The target is a DUF6455 domain-containing protein from Stappiaceae.

Target sequence: MNWMDRLNERAELMGRMLDTIGAMKGLPGGVQADVDMETAARRCMSCQETEKCRQWLEHHEDGADAPLKDCANAILFESWLKV

Starting binder sequence: QKVLNGDYYLVPTFKNRDKDGVYFWILIRADPKDESFTARKARVKVVNGKAKVIDGADNVTFILHN

The two are predicted to dock like this:
Amino acid sequence: MNWMDRLNERAELMGRMLDTIGAMKGLPGGVQADVDMETAARRCMSCQETEKCRQWLEHHEDGADAPLKDCANAILFESWLKV
Amino acid sequence: QKVLNGDYYLVPTFKNRDKDGVYFWILIRADPKDESFTARKARVKVVNGKAKVIDGADNVTFILHN
């Protein structure tokens, strides 16, 4: 798998996670949101648990209240779920 | 029109829209030469199967496919 294929795979998993937990609409705007999104994507690029992530997403297609606990972005994504 | 020069990947979040039908997408711009990328949040409005980025990137319209 080349580097671009890996990036596309991890971006898709991240987007599915954010969609599943409903986090995207709670994201703060502006430069900080862009910095945090890039940080999240870099964490996904380094993630060793993509198979666990895929399985979790398949079991939560109807939604979830929080991200997978083992997700490297769990704390960050949970912060986006707050009012 | 195209989003930007270079490679872009759009990650749709169709389940997360506001009352005005605006969705949030992740835009990925990558440079395979340096194995580097940037990621940012984009706001997208979808009308009749066409998607337009309205914030977070150049304003472009694209047609959604299966």
């Amino acid at each position: 798998m080349n580097w671009m294929d890996r990036l596309n795979e991890r971006a898709e998993l991240m987007g599915r996670m954010l969609d599943t937990i409903g986090a995207m609409k709670g994201l703060p705007g502006g430069v900080q949101a862009d910095v945090d999104m890039e940080t999240a994507a870099r964490r996904c690029m380094s993630c060793q648990e993509t198979e666990k992530c895929r399985q979790w997403l398949e079991h939560h297609e109807d939604g979830a209240d929080a991200p997978l606990k083992d997700c490297a972005n769990a704390i960050l994504f949970e912060s986006w779920l707050k009012v | 029109q195209k989003v930007l020069n270079g490679d872009y990947y759009l990650v749709p979040t169709f389940k997360n829209r506001d009352k005005d039908g605006v969705y949030f997408w992740i835009l990925i711009r990558a440079d395979p030469k340096d194995e580097s990328f940037t990621a940012r949040k984009a706001r997208v409005k979808v009308v009749n199967g066409k998607a337009k980025v309205i914030d977070g990137a150049d304003n472009v319209t694209f047609i959604l496919h299966n």

All structures and binding effects described here are model predictions, and experiments might show something different.

## Step 1: F14N

The starting minibinder serves as the parent sequence. F14N replaces its Phe14, a loop residue that only grazes target Asp19. The variant is predicted to bind far more loosely than the parent sequence, which is kept. The variant cannot be placed on the target with confidence, and so faint an original contact does not explain so large a loss.

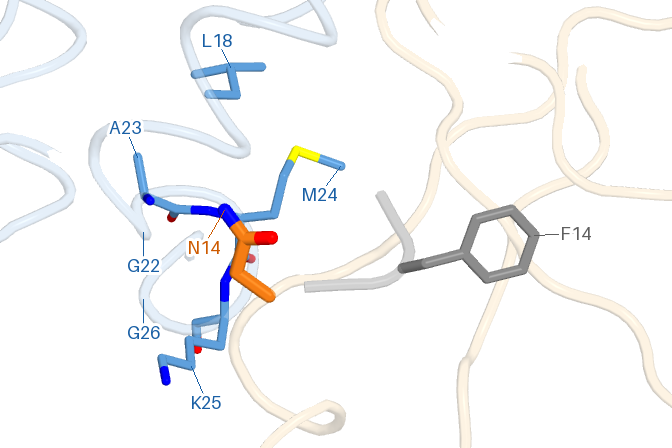
F14N overlaid on the parent pose near target Leu18, Met24 and Lys25, with the old side chain gray, the new one orange and target residues blue. Each close-up shows one of several predicted models, with close polar atoms joined by dashes; some don't hold up in repeat predictions, and the text doesn't count them.

## Step 2: I26M

Binder Ile26, in the third strand, rests against target Met14 and Met37. The I26M variant binds much worse in the prediction and is set aside. No reliable pose emerges. Both side chains are hydrophobic, so the difference may lie in shape: branched isoleucine favors a strand, while methionine is longer and more flexible.

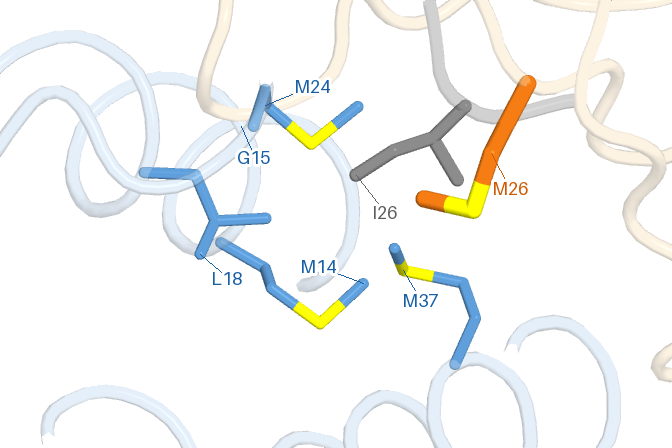
I26M overlaid on the parent pose, with target Met14, Leu18, Met24 and Met37.

## Step 3: T13E and R40K

The binder's loop residue Thr13 touches target Asp19 and Met24, and its fourth-strand Arg40 lies against target Asp34. If the binder undergoes T13E and R40K, the complex is expected to form less readily, so neither is retained. The new contacts are uncertain. A glutamate near target Asp19 could be repelled, but the two effects cannot be separated.

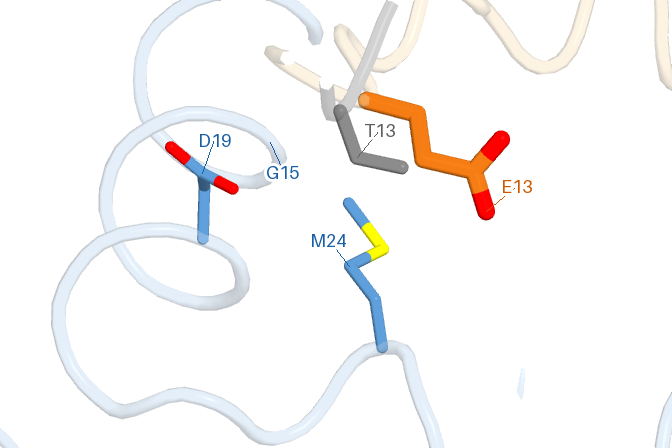
T13E beside target Gly15, Asp19 and Met24.

## Step 4: V11Y

V11Y enlarges binder Val11, a second-strand residue seated on target Ala11 and Glu12. Predicted affinity declines steeply, and valine stays. The variant has no dependable placement. A tyrosine ring plausibly needs more room than exists between this strand and the target helix.

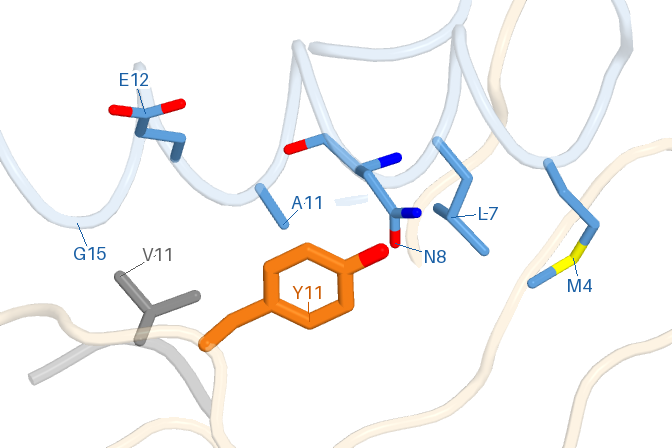
V11Y overlaid on the parent pose, with target Asn8, Ala11, Glu12 and Gly15.

## Step 5: D7A and D31Q

These mutations remove two negative charges from the binder: Asp7, in a loop with no lasting target contact, and Asp31, which brushes target Trp3 from the third strand. Modelled binding is much looser, and the parent sequence stands. No trustworthy pose results, and the sparse original contacts do not account for the loss.

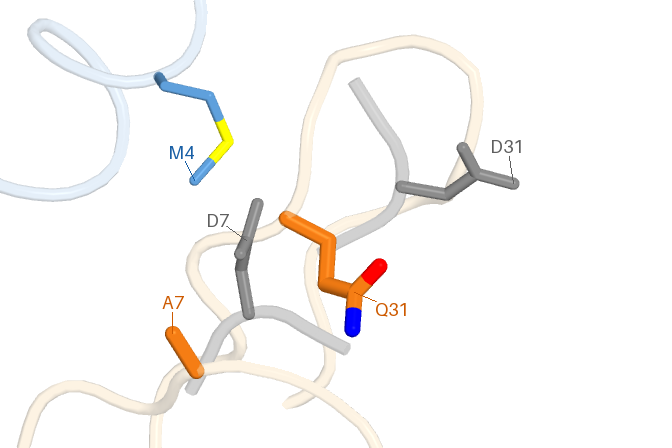
D31Q and D7A overlaid on the parent pose, with target Met4.

## Step 6: F24V

Binder Phe24, in the third strand, lies against target Met24 and Lys25. The F24V variant is predicted to bind far worse and is dropped. Its position on the target is unresolved. Valine keeps the hydrophobic character but probably lacks the reach and area of the ring.

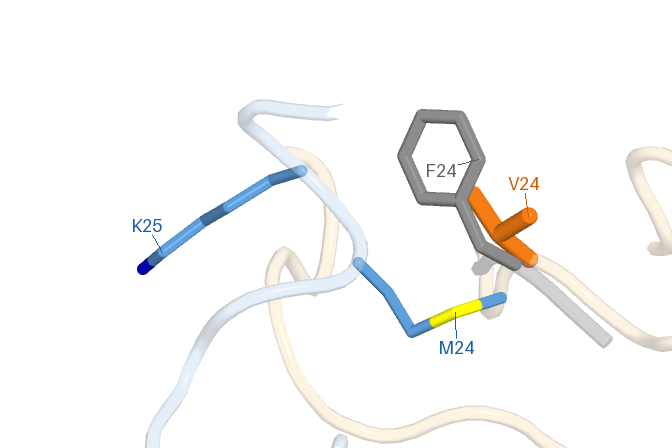
F24V overlaid on the parent pose, with target Met24 and Lys25.

## Step 7: D31S and E35D

Both binder positions lie near target Trp3, which Asp31 skims and the fourth-strand Glu35 leans on. With D31S and E35D, the complex is expected to form far less readily, and the pair is discarded. The variant's contacts cannot be assigned. A shorter side chain at position 35 might fall short of the tryptophan, although either mutation could be responsible.

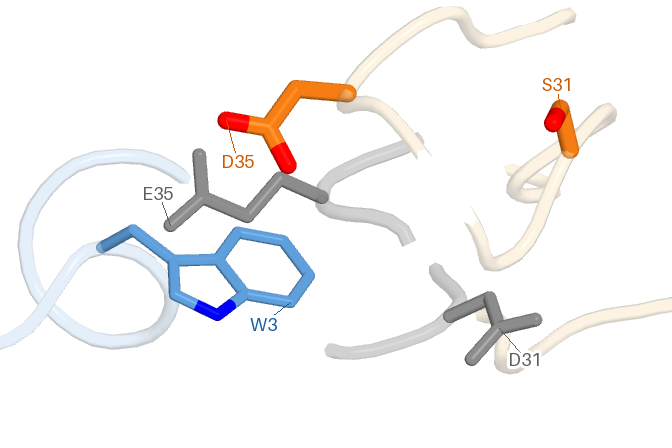
E35D and D31S beside target Trp3.

## Step 8: F24G and A30S

In the binder's third strand, Phe24 meets target Met24 and Lys25, while Ala30 nestles against target Trp3 and Met4. Computed affinity falls sharply with F24G and A30S, and neither is kept. There is no firm pose to inspect. Losing the ring may suffice, as F24V suggests, so any cost of a serine hydroxyl among nonpolar neighbors remains unknown.

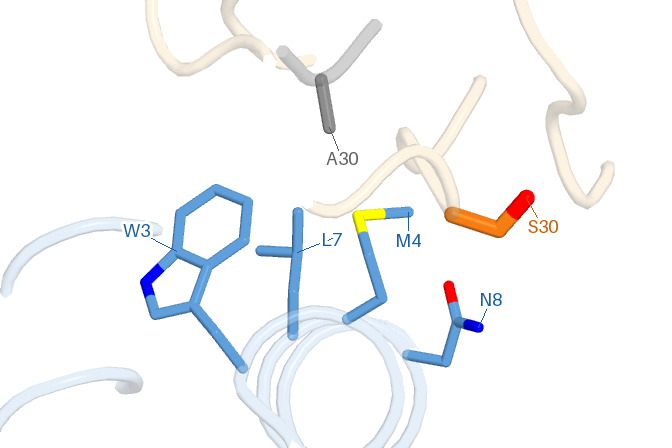
A30S overlaid on the parent pose, with target Trp3, Met4, Leu7 and Asn8.

## Step 9: F14L

F14L puts an aliphatic side chain in place of binder Phe14, which lightly touches target Asp19. The variant is predicted to be a far looser binder, leaving the parent sequence unchanged. Its placement is uncertain, and the contacts again offer no explanation. In this sequence, hydrophobicity alone seems unable to replace the ring.

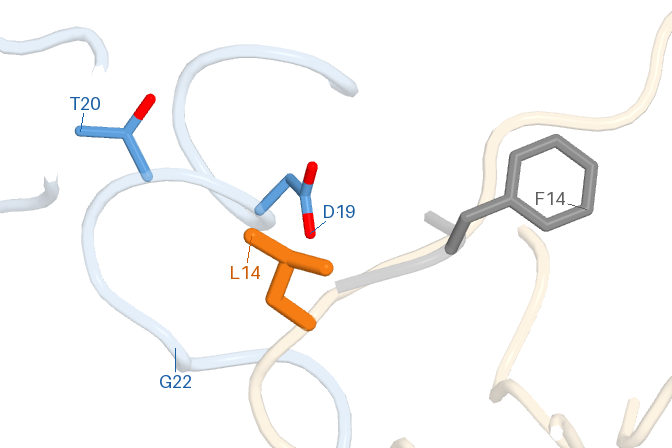
F14L overlaid on the parent pose, with target Asp19, Thr20 and Gly22.

## Step 10: A39R and K41M

Along the binder's fourth strand, Ala39 contacts target Met37 and Lys41 contacts target Leu27. The variant with A39R and K41M binds much worse in the model and is not pursued. It yields no convincing pose. A large, charged arginine may fit poorly where a methyl group meets the target helix, but K41M could also contribute.

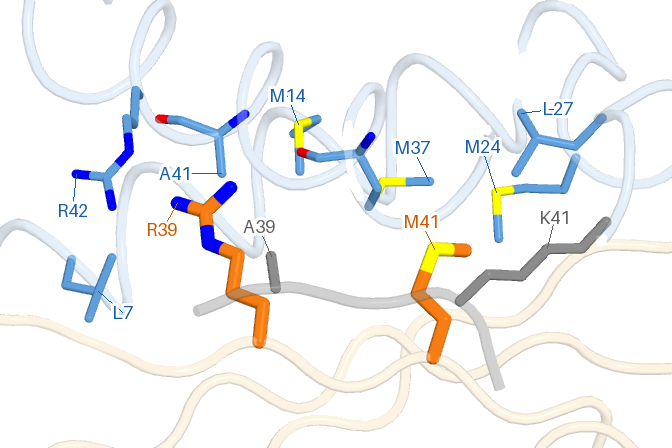
A39R and K41M overlaid on the parent pose, with target Met24, Leu27, Met37 and Ala41.

## Step 11: Y9L

Binder Tyr9, in the second strand, rests on target Asn8. If the binder undergoes Y9L, the complex is predicted to form far more readily, and this variant becomes the parent sequence.

Leu9 keeps the contact with target Asn8 and adds Met4 and Leu7 on the same helix. A compact aliphatic side chain probably suits this nonpolar patch better than a phenol ring. Elsewhere, binder Phe14 gains a backbone hydrogen bond with target Asp19, and binder Pro32 and Ala39 pick up target Trp3 and Glu38, respectively. Binder Lys15 loses its hydrogen bond to the backbone of target Glu61, and binder Ile28 leaves target Leu7.

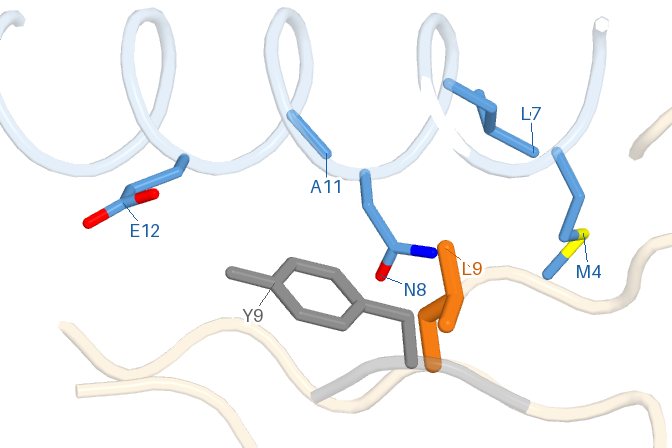
Y9L among target Met4, Leu7, Asn8 and Ala11.

## Step 12: L4R

L4R introduces a charge at binder Leu4, a first-strand residue in marginal contact with target Asn8. Predicted affinity drops far below that of the parent sequence, which is retained. The arginine cannot be located reliably, and the leucine's slight contact leaves the decline unexplained.

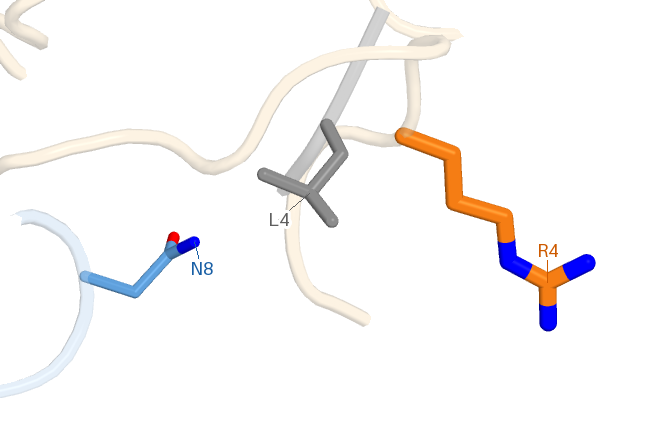
L4R overlaid on the parent pose, with target Asn8.

## Step 13: F37H

Binder Phe37, in the fourth strand, sits among target Trp3, Leu7, Ala41, Arg42 and Met45. With F37H, modelled binding is far looser, so phenylalanine remains. No well-defined complex results. Histidine is smaller and more polar, and it is probably a poor match for this largely hydrophobic pocket between helices.

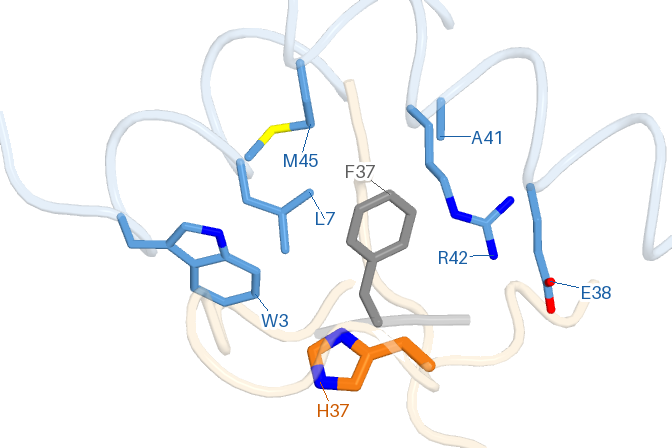
F37H overlaid on the parent pose, with target Trp3, Leu7, Ala41, Arg42 and Met45.

## Step 14: V11M

In the parent sequence, binder Val11 presses against target Ala11. The V11M variant is expected to bind much worse and is left behind. Its contacts are undetermined. Together with V11Y, the result suggests that this position needs a short, branched side chain, since even a flexible longer one fares badly.

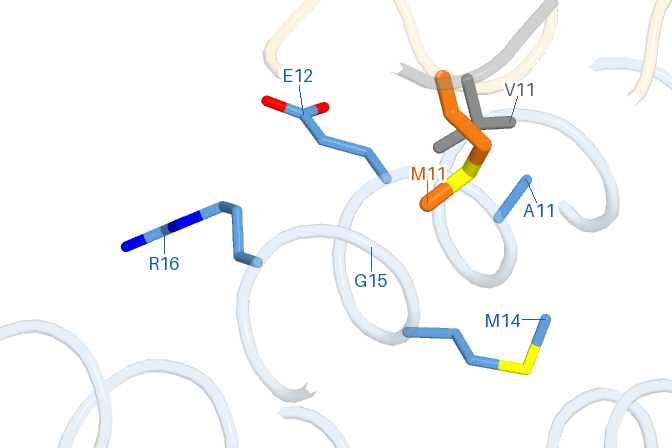
V11M near target Ala11, Glu12, Met14 and Gly15.

## Step 15: P32R

Binder Pro32 lies in a loop against target Trp3. After P32R, the complex is predicted to form much less readily, and proline is kept. The bound arrangement is unclear. Proline may both restrain the loop and offer a nonpolar face to the tryptophan, roles that a flexible, charged arginine would fill poorly.

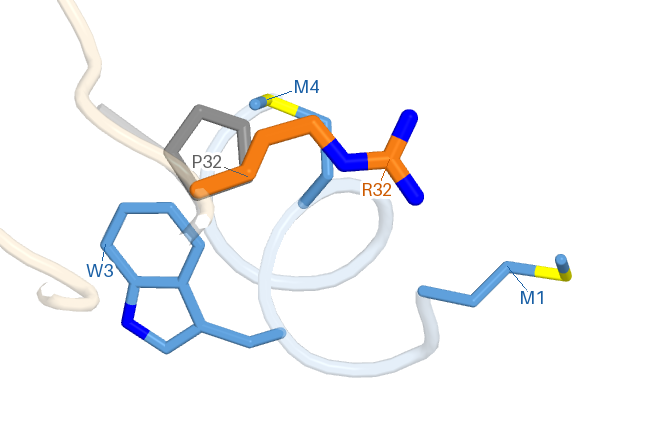
P32R near target Met1, Trp3 and Met4.

## Step 16: K2V

K2V replaces binder Lys2, which just reaches target Asn8 from the N-terminal loop. Computed affinity improves, and K2V joins Y9L in the parent sequence.

Val2 settles against target Asn8, Ala11 and Glu12, probably because a short nonpolar side chain lies on this helix more easily than a mobile lysine. Binder Phe14 and Pro32 gain contacts with target Met24 and Met4, respectively. In exchange, binder Leu9 parts from target Met4, and target Asp19 loses both its contact with binder Thr13 and its backbone hydrogen bond with binder Lys15.

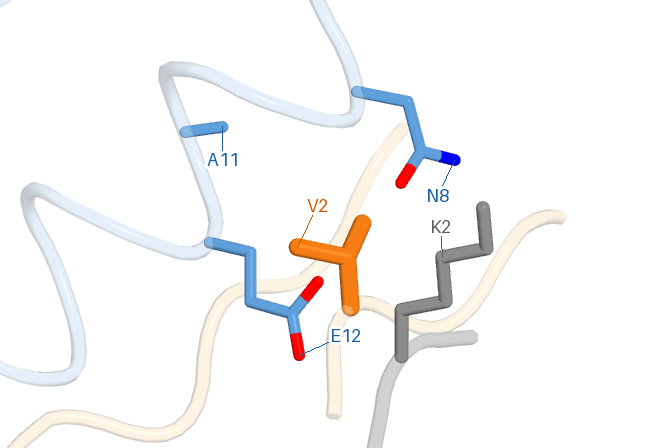
K2V beside target Asn8, Ala11 and Glu12.

## Step 17: L4R and F14N

Binder Leu4 still only grazes target Asn8, while binder Phe14 now lies on target Met24 and Lys25. With L4R and F14N together, the binder is predicted to hold more tightly, and both enter the parent sequence.

Arg4 rests against target Met4, whereas Asn14 makes only glancing contact with target Asp19. Binder Leu9 loses target Asn8, and binder Thr13 loses target Gly15. Each mutation alone is strongly unfavorable in an earlier parent sequence, so their effects appear to depend on each other or on the mutations adopted since. The contacts do not explain the reversal, and neither mutation can take the credit alone.

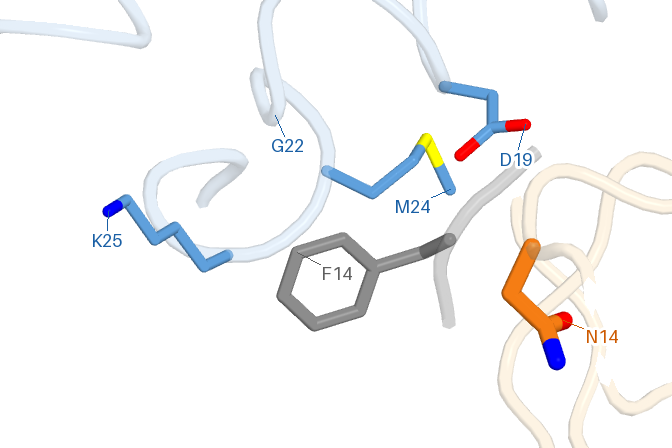
F14N near target Asp19, Gly22, Met24 and Lys25.

## Step 18: R4Y and R40E

This step replaces two binder arginines: Arg4, on target Met4, and Arg40, on target Asp34. The variant with R4Y and R40E is predicted to bind far worse, and the parent sequence stands.

Tyr4 touches target Asn8 and forms a hydrogen bond with it. Glu40 stays against target Asp34, bringing two negative charges together. Binder Lys41 gains a backbone hydrogen bond with target Asp34 but loses target Met24. Charge repulsion is a likely cause of the decline, although R4Y may share in it.

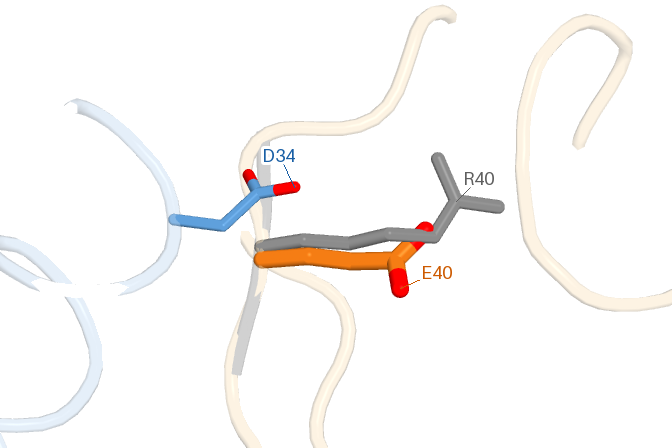
R40E beside target Asp34.

## What the target asks of a binder

The best design overall carries K2V, L4R, Y9L and F14N. Its interface is modelled with confidence, and it is predicted to bind far better than the starting binder.

Final binder sequence: QVVRNGDYLLVPTNKNRDKDGVYFWILIRADPKDESFTARKARVKVVNGKAKVIDGADNVTFILHN

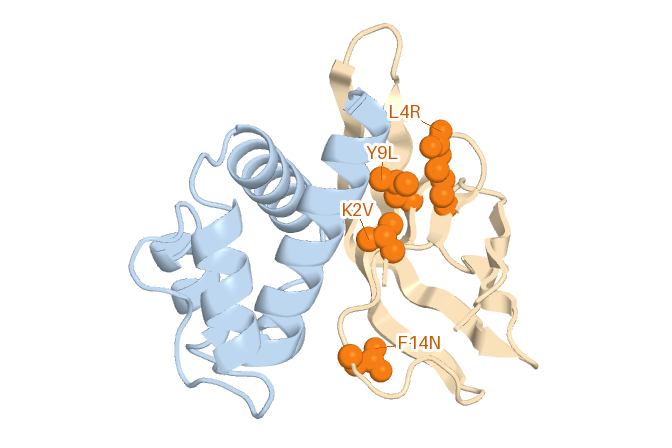
The whole final complex, with the target pale blue, the binder pale orange and side chains that differ from the start as orange spheres.

The predictions favor closely fitted nonpolar side chains against the target's helices. Binder Phe37 has the broadest set of partners, target Trp3, Leu7, Ala41, Arg42 and Met45, and its position appears to need a hydrophobic ring. Nearby, the binder's small Ala30, rigid Pro32 and long Glu35 together cover target Trp3 and Met4. Compact aliphatic residues are favored at binder positions 2, 9 and 11, which follow the target helix from Leu7 to Glu12, and branched isoleucine is favored at position 26, against target Met37. The predictions also prefer phenylalanine at binder position 24, although it is not a steady contact in the final complex.

Around these residues, the favored design sets positive side chains beside the target's acids. Binder Lys15 forms a salt bridge with target Asp19, and binder Arg40 lies against target Asp34. Binder Ala39 fits against target Met37 and Glu38, with a backbone hydrogen bond to the latter, while binder Thr13 meets target Met24 and binder Lys41 reaches target Met24 and Leu27.

In the binder, the predictions disfavor larger residues at position 11, methionine at 26, a small residue at 24, arginine at 32 and histidine at 37. Paired mutations also caution, less directly, against acids at 13 and 40 and bulk at 39. Arg4 and Asn14 are favored only as a pair in a binder that already carries Val2 and Leu9, so neither should be assumed to help elsewhere.